# Antibody Fv design review: a bacterial translation initiation inhibitor

The target was a translation initiation inhibitor from bacteria.

Target sequence: MKRINSAPGTIGPVGPYSQAVISGNLVFTAGQIPAFDGLDSQPETFEEQVRQTLRNLEAILIEAGSDFDHVIKVNSYLTDPAQLEPFNRVYSEVLGHAPPARTTVCVSLWGVSLEIDCIAQLKEA

Starting heavy chain (HC) and light chain (LC), each numbered sequentially: VH: EVQLQQSGVELVRAGSSVKMSCKASGYTFTKGYMNWVKQRPGQGLEWIGYNYFHDGSAAYNEKFKGKTTLTVDKSSSTAYMQLRSLTSEDSAVYFCARRGLDLNILGWVYWGQGTTLTVSS VL: DIQMTQIPSSLSASLGDRVSISCRASQDIYKLLNWYQQKPDGTIKLLIYFASKLASGVPSRFSGSGSGTDYSLTISNLEQEDIATYFCQQKYTPTTTFGGGTKLEIK

Predicted structure:
């Protein structure tokens, strides 16, 4: 079992967790938020926040030896149902060509507008 | 308490340039975005652009590209706006504005008091 | 750019009245709409964000509603301090845009 604490261009964990854990051929990521350089680095528009969150997720996957082509499940956490259409617009550009399974819920979050985690497979050696 | 303190009234001649400032204080928030807004007398508000304090990068309303340059000084938490080739159309009140600590809120909670620019021919 | 049309441009009402201000976007903005109050001295503050959520410290007599392209700000029980110009703002696109404003006077 291997643990990933950080990846280039992302913040490290902001609490007592690993950014990803690798078990067998599976990568389990922590929830990523729109911040990339400290908690106050979040972009000005919601769609830019979705894009940054996906970039953070991709960076973690690459550090773990995976990529967006090997994602099998995504969990998305929004704060209001009206966010779903803008979220899907950006999400589709990034993950829409071979979409993984996905769950999306609306919940309270701590000072951020969204969070995304995923489960992926390692790339073949 | 968070405050945005803008530089004072400017009276300048057409064709010249002006540089105005917006200093953030009362909070250690050193990486956020500072927005700039133009308000002509008796008219609405126009977004000019923003700086991101962390790396100094800027985004501009296309209408203001070439007219404006937005910069920041991280060490003093100050944002600057330079307007060039001034005409009477540039006479306005200019505001700086930014989001608060709850970054869910995309509205601008903090506003400067405004800088009045008058361009004379 | 998304055009924001705000109606009326000016409004006169009595203390205690209930008034509504309309804001229409040229396309869907997914409730990414803010309302601001500009007092006569020029100071600006956020009233409403995400179409209907009240900013901190704003009296509950202010409320926002709408979705899609059509939004409104309602002020109940008008008070003297509500003399101001009100602006809507869409924050869906990177080039954020404002309505033309509604000047409220109390007769």
């Amino acid at each position: 079992m291997k643990r990933i604490n950080s990846a280039p261009g992302t913040i490290g964990p902001v609490g007592p967790y690993s950014q990803a854990v690798i078990s067998g051929n599976l990568v389990f990521t922590a929830g990523q938020i729109p911040a990339f350089d400290g908690l106050d680095s979040q972009p000005e528009t919601f769609e830019e926040q979705v894009r940054q969150t996906l970039r953070n997720l991709e960076a973690i996957l690459i550090e773990a030896g995976s990529d967006f082509d090997h994602v099998i499940k995504v969990n998305s956490y929004l704060t209001d149902p009206a966010q779903l259409e803008p979220f899907n617009r950006v999400y589709s550009e990034v993950l829409g060509h071979a979409p993984p399974a996905r769950t999306t819920v609306c919940v309270s979050l701590w000072g951020v507008s969204l969070e995304i985690d995923c489960i992926a497979q390692l790339k073949e050696a | 308490e968070v405050q945005l303190q803008q530089s004072g009234v400017e009276l300048v001649r057409a064709g010249s340039s002006v540089k105005m400032s917006c200093k953030a204080s009362g909070y250690t928030f050193t990486k956020g975005y500072m927005n700039w807004v133009k308000q002509r007398p008796g008219q609405g508000l126009e977004w000019i652009g923003y700086n991101y304090f962390h790396d100094g990068s800027a985004a501009y309303n296309e209408k203001f590209k070439g007219k404006t340059t937005l910069t920041v000084d991280k060490s003093s938490s100050t944002a600057y706006m330079q307007l060039r080739s001034l005409t009477s159309e540039d006479s306005a009140v200019y505001f700086c504005a930014r989001r608060g600590l709850d970054l869910n809120i995309l509205g601008w909670v903090y506003w400067g008091q405004g800088t009045t620019l008058t361009v004379s021919s | 750019d998304i055009q924001m049309t705000q109606i009326p441009s000016s409004l006169s009402a009595s203390l205690g009245d209930r008034v509504s201000i309309s804001c229409r976007a040229s396309q869907d903005i997914y409730k990414l709409l803010n309302w601001y109050q500009q007092k006569p001295d020029g100071t600006i503050k956020l009233l409403i964000y995400f179409a209907s959520k009240l900013a901190s410290g704003v009296p509950s007599r202010f409320s926002g509603s709408g979705s899609g392209t059509d939004y409104s700000l309602t002020i109940s029980n008008l008070e003297q301090e509500d003399i101001a110009t009100y602006f809507c703002q869409q924050k869906y696109t990177p080039t954020t845009t404002f309505g033309g404003g509604t000047k409220l006077e109390i007769k």

All structures and binding outcomes here were predicted from modelled interfaces, not measured.

## Mutant 1

HC Phe29Met + HC Tyr52Ile + HC Arg99Tyr + LC Tyr92Phe was predicted to impair binding severely. No reliable pose emerged. In the starting baseline, HC Arg99 formed a salt bridge with target Glu44, and LC Tyr92 hydrogen-bonded to target Glu47 and Arg89. Losing that charge and hydroxyl may have mattered, though neither change was isolated.

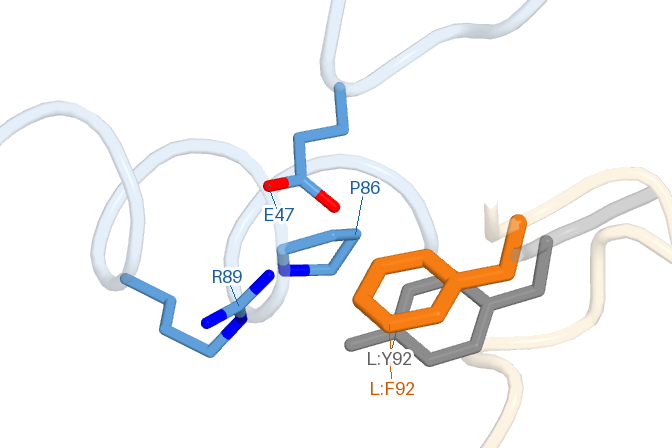
LC Tyr92Phe, with the old side chain in gray, the new in orange, and target Glu47, Pro86 and Arg89 in blue. Each close-up shows one of several predicted models, with close polar atoms joined by dashes; the description keeps to bonds found in a majority of the models.

## Mutant 2

With HC Tyr33His + HC Tyr52Leu + HC Asn104Leu + LC Tyr30Trp, predicted affinity fell sharply. The complex could not be modelled confidently. HC Tyr33 had rested against target Gln42, Pro43 and Glu44, and histidine's smaller ring may have covered that loop poorly, although all four substitutions altered contact residues.

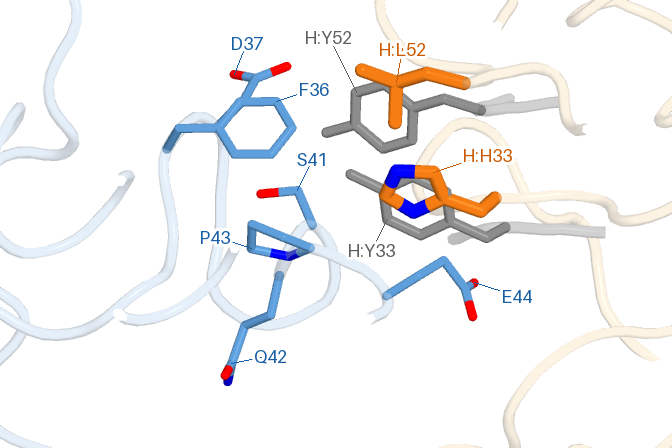
HC Tyr33His + HC Tyr52Leu beside target Phe36, Asp37 and Ser41 through Glu44.

## Mutant 3

Predicted binding was much weaker for HC Tyr33Leu + HC Arg99Thr + HC Leu103Asn + LC Phe50His. Its placement was uncertain. Threonine, short and neutral, was unlikely to reproduce HC Arg99's salt bridge or its hydrogen bonds to the target backbone at Gln42 and Pro43.

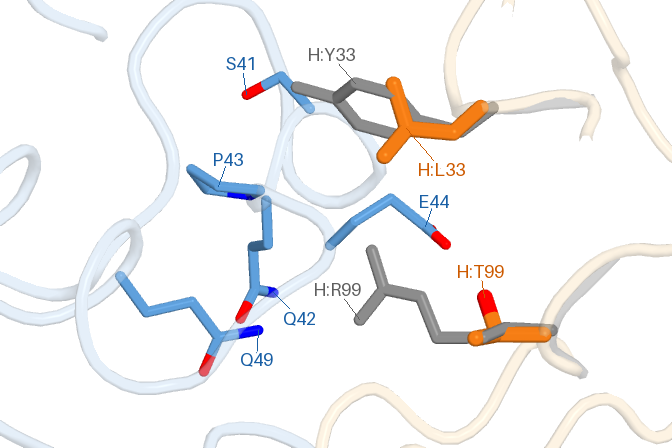
HC Tyr33Leu + HC Arg99Thr overlaid on the baseline pose, with target Ser41 through Glu44.

## Mutant 4

HC Tyr33Leu + HC Asn35Tyr + HC Asn104Leu + HC Trp108Tyr greatly decreased predicted affinity. The new contacts could not be assigned. HC Tyr33, Asn35 and Trp108 had all engaged target Glu44, the latter two through hydrogen bonds, so the combination probably disturbed that acid's surroundings.

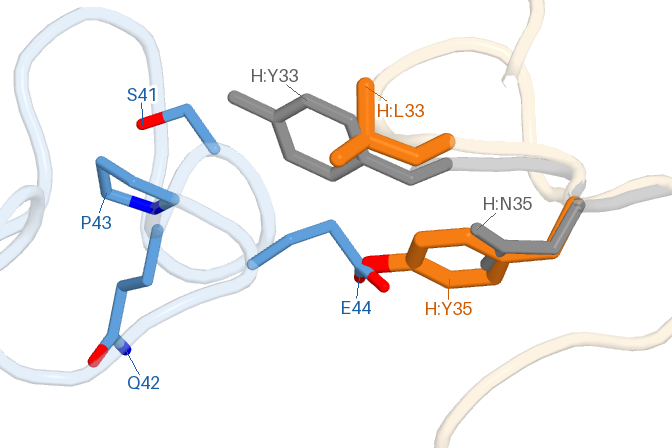
HC Tyr33Leu + HC Asn35Tyr superimposed on the baseline pose, near target Ser41 through Glu44.

## Mutant 5

The modelled interface deteriorated with HC Leu106Pro + LC Tyr92Asp. The aspartate formed a salt bridge with target Arg89 and a backbone hydrogen bond with Glu47, but gave up the ring's packing against Glu47. HC Leu106's faint contacts disappeared, as did HC Arg99's bond to target Pro43. The new charge pair apparently could not compensate.

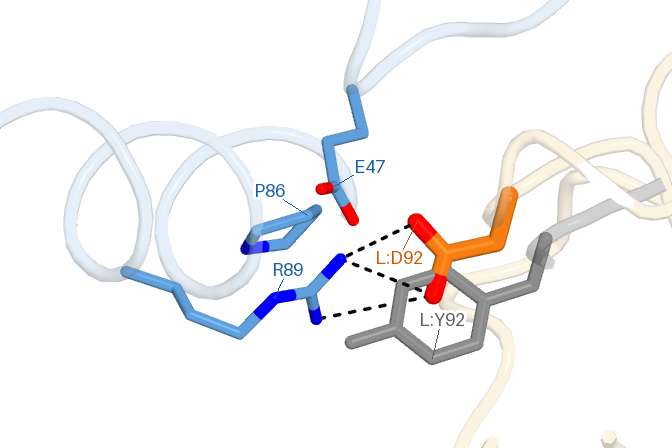
LC Tyr92Asp with target Glu47, Pro86 and Arg89.

## Mutant 6

For HC His54Lys + HC Arg99Asn, predicted affinity dropped steeply. No dependable structure resulted. HC His54 had hydrogen-bonded to target Asp37, which lysine could in principle also do. That made removal of the arginine beside target Glu44 the likelier cause, though an unproven one.

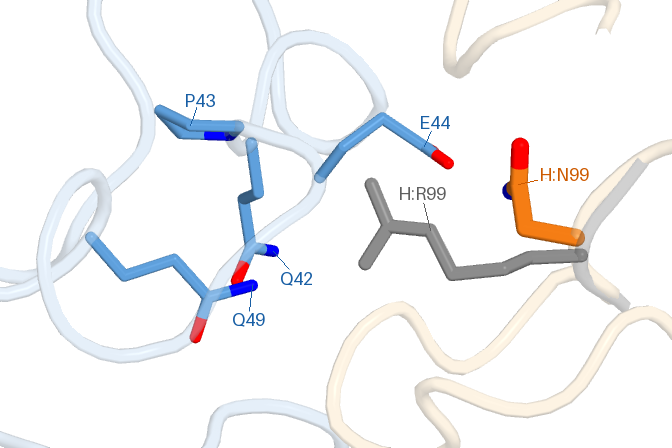
HC Arg99Asn placed on the baseline pose, with target Gln42, Pro43, Glu44 and Gln49.

## Mutant 7

HC Tyr52Val + LC Tyr30Glu made predicted binding far weaker. The antibody could not be placed reliably. LC Tyr30 had lain against target Glu85 and Pro86, so glutamate may have introduced repulsion. The valine also removed a ring that had contacted target Phe36 and Ser41.

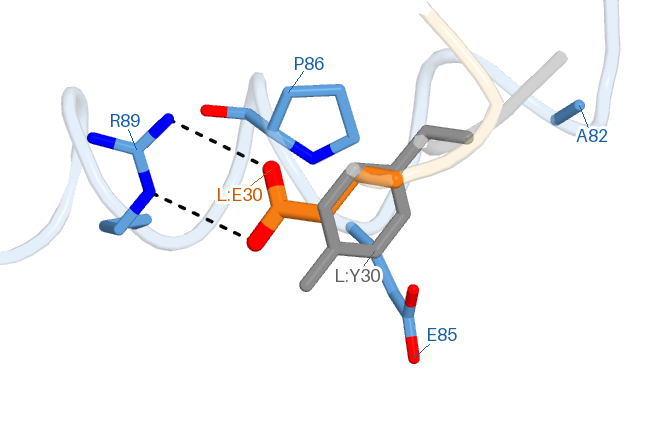
LC Tyr30Glu near target Ala82, Glu85, Pro86 and Arg89.

## Mutant 8

With HC Tyr52Ser + HC Leu106Thr, predicted affinity rose, and this mutant became the baseline. Neither new residue kept a consistent target contact. Instead, HC His54 packed against target Phe36, while target Asp40 gained packing from HC Leu101 and a backbone hydrogen bond with HC Gly32. Smaller side chains may have let neighbours settle closer, outweighing the hydrogen bonds lost by HC Asn35 and Arg99.

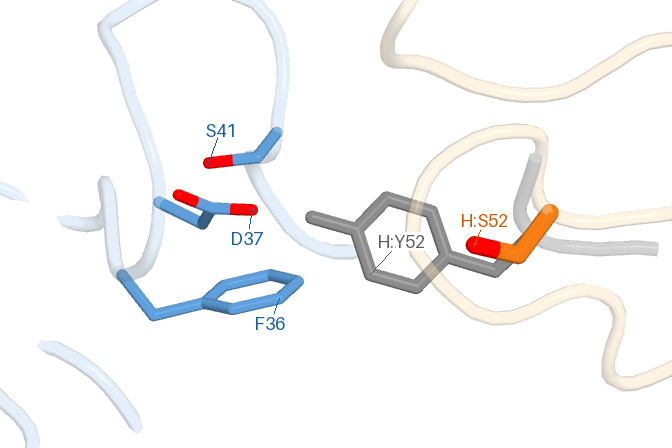
HC Tyr52Ser beside target Phe36, Asp37 and Ser41.

## Mutant 9

HC Leu103Phe was predicted to improve binding and was carried forward. Phenylalanine kept the packing against target Gln42 and the backbone hydrogen bond with Gly111, but lost contact with Pro34, Val112 and Ser113. HC Arg99 gained a bond to the target Glu44 backbone. These contacts did not clearly explain the gain.

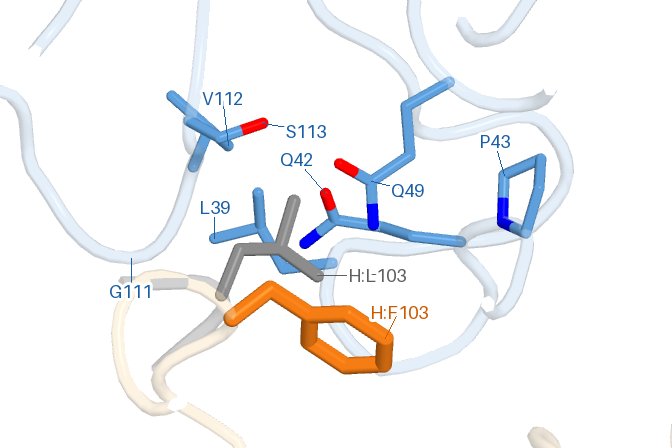
HC Leu103Phe among target Leu39, Gln42 and Gly111 through Ser113.

## Mutant 10

Predicted affinity decreased with HC Phe103Leu + HC Gly107Leu. The restored leucine only grazed target Gly111, and HC Leu107 found no lasting partner. HC Asn35 and Trp108 regained hydrogen bonds to target Glu44, but HC Arg99 and Asn104 lost bonds to the target backbone. Undoing the previous substitution plausibly contributed.

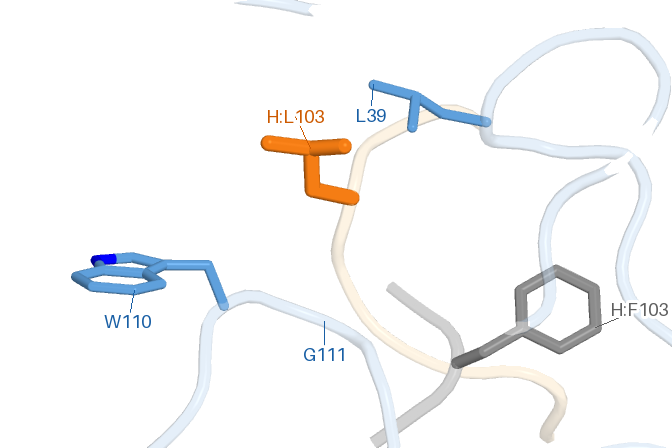
HC Phe103Leu, with the baseline laid onto the new pose, near target Leu39, Trp110 and Gly111.

## Mutant 11

HC Tyr27Trp + HC Arg99Ser was predicted to impair binding greatly. The pose was unresolved. HC Tyr27 had merely brushed target Asp40, whereas HC Arg99 had bonded to the Glu44 backbone. This again pointed toward the arginine, without excluding a cost from tryptophan's bulk.

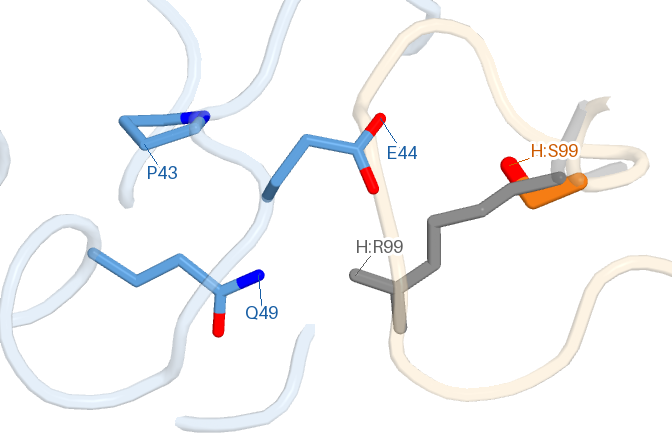
HC Arg99Ser overlaid on the baseline pose, with target Pro43, Glu44 and Gln49.

## Mutant 12

After HC Gly32Phe + HC Tyr33Arg + HC Leu101Ile + LC Lys31Arg, the modelled interface deteriorated badly. HC Arg33 formed a salt bridge with target Glu48, but the antibody shifted. Two existing bridges disappeared, from HC Lys31 to target Asp37 and from LC position 31 to target Asp80. Bulk in place of glycine may have encouraged the shift.

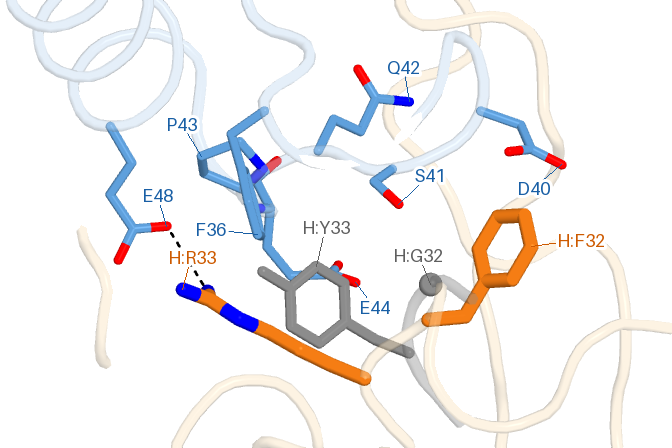
HC Tyr33Arg + HC Gly32Phe with target Phe36, Asp40 through Glu44, and Glu48.

## Mutant 13

HC Asp102Pro + HC Phe103Gly + HC Thr106Leu + HC Trp108Tyr increased predicted affinity and became the baseline. HC Pro102 kept the contact with target Gly111, and HC Leu106 packed against target Thr45, while HC Gly103 and Tyr108 made only glancing contacts.

HC Tyr27 gained a hydrogen bond to target Asp40, and HC Tyr33 one to the Ser41 backbone, although HC Arg99 and Asn104 lost backbone bonds. Reshaping the loop and removing a negative charge near an acidic surface may both have helped, but no single substitution could be credited.

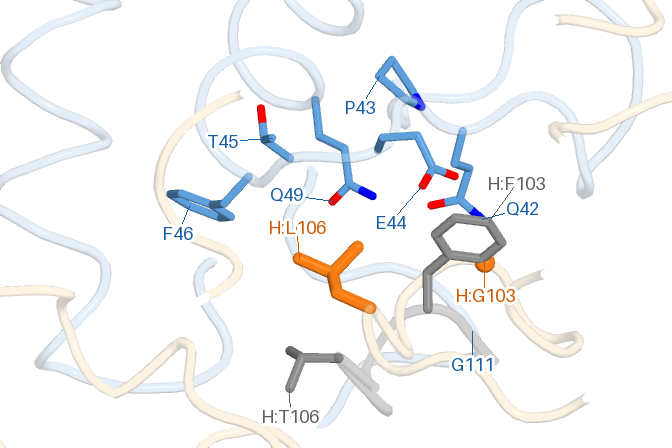
HC Phe103Gly + HC Thr106Leu near target Gln42 through Phe46, Gln49 and Gly111.

## Mutant 14

With HC Tyr33Gly + HC Pro102Gly + HC Asn104Phe + LC Thr93Asn, predicted binding was weaker. HC Gly33 lost all of the tyrosine's contacts along target Ser41 to Glu44, and HC Phe104 reached target Gly111 and Val112 but no longer Ser113. A new bond from the HC Gly102 backbone to target Asp40 seemed insufficient to offset these losses.

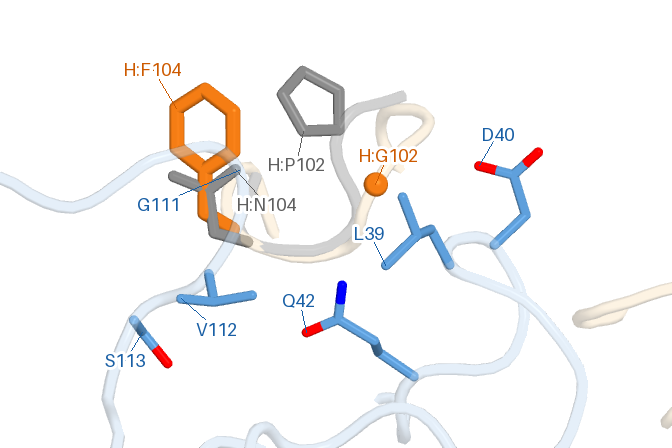
HC Asn104Phe + HC Pro102Gly with target Leu39, Asp40, Gln42 and Gly111 through Ser113.

## Final design and target preferences

Mutant 13 was the best design, with far stronger predicted binding than the start. It carried HC Tyr52Ser + HC Asp102Pro + HC Leu103Gly + HC Trp108Tyr, with HC position 106 back at leucine.

Final sequences: VH: EVQLQQSGVELVRAGSSVKMSCKASGYTFTKGYMNWVKQRPGQGLEWIGYNSFHDGSAAYNEKFKGKTTLTVDKSSSTAYMQLRSLTSEDSAVYFCARRGLPGNILGYVYWGQGTTLTVSS VL: DIQMTQIPSSLSASLGDRVSISCRASQDIYKLLNWYQQKPDGTIKLLIYFASKLASGVPSRFSGSGSGTDYSLTISNLEQEDIATYFCQQKYTPTTTFGGGTKLEIK

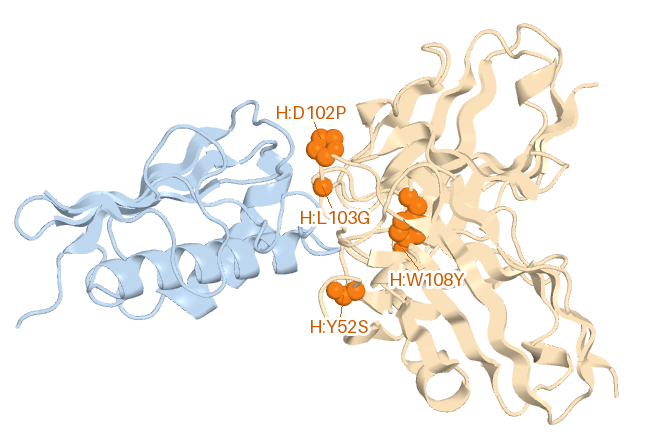
The final complex, with the target in pale blue, the binder in pale orange and side chains differing from the start as orange spheres.

The predictions favored positive charges and hydrogen-bond donors facing the target's acids. Target Glu44 was central, pairing with HC Arg99 and LC Lys91, bonding to HC Asn35, and resting against HC Tyr33 and Tyr50. On either side, HC Lys31 met target Asp37 and LC Lys31 met target Asp80. LC Tyr30 and Tyr92 supplied both packing and hydrogen bonds to the helices bearing target Glu47, Glu85 and Arg89.

The favored changes were a small residue at HC 52 and a remodelled HC 102–108 loop, mostly tested in combination. HC 103 accepted phenylalanine or glycine, depending on its neighbours. The predictions argued against replacing HC Arg99 or Tyr33, or exchanging LC Tyr30 or Tyr92 for acids. Every such mutant had weaker predicted binding, although each also carried other substitutions.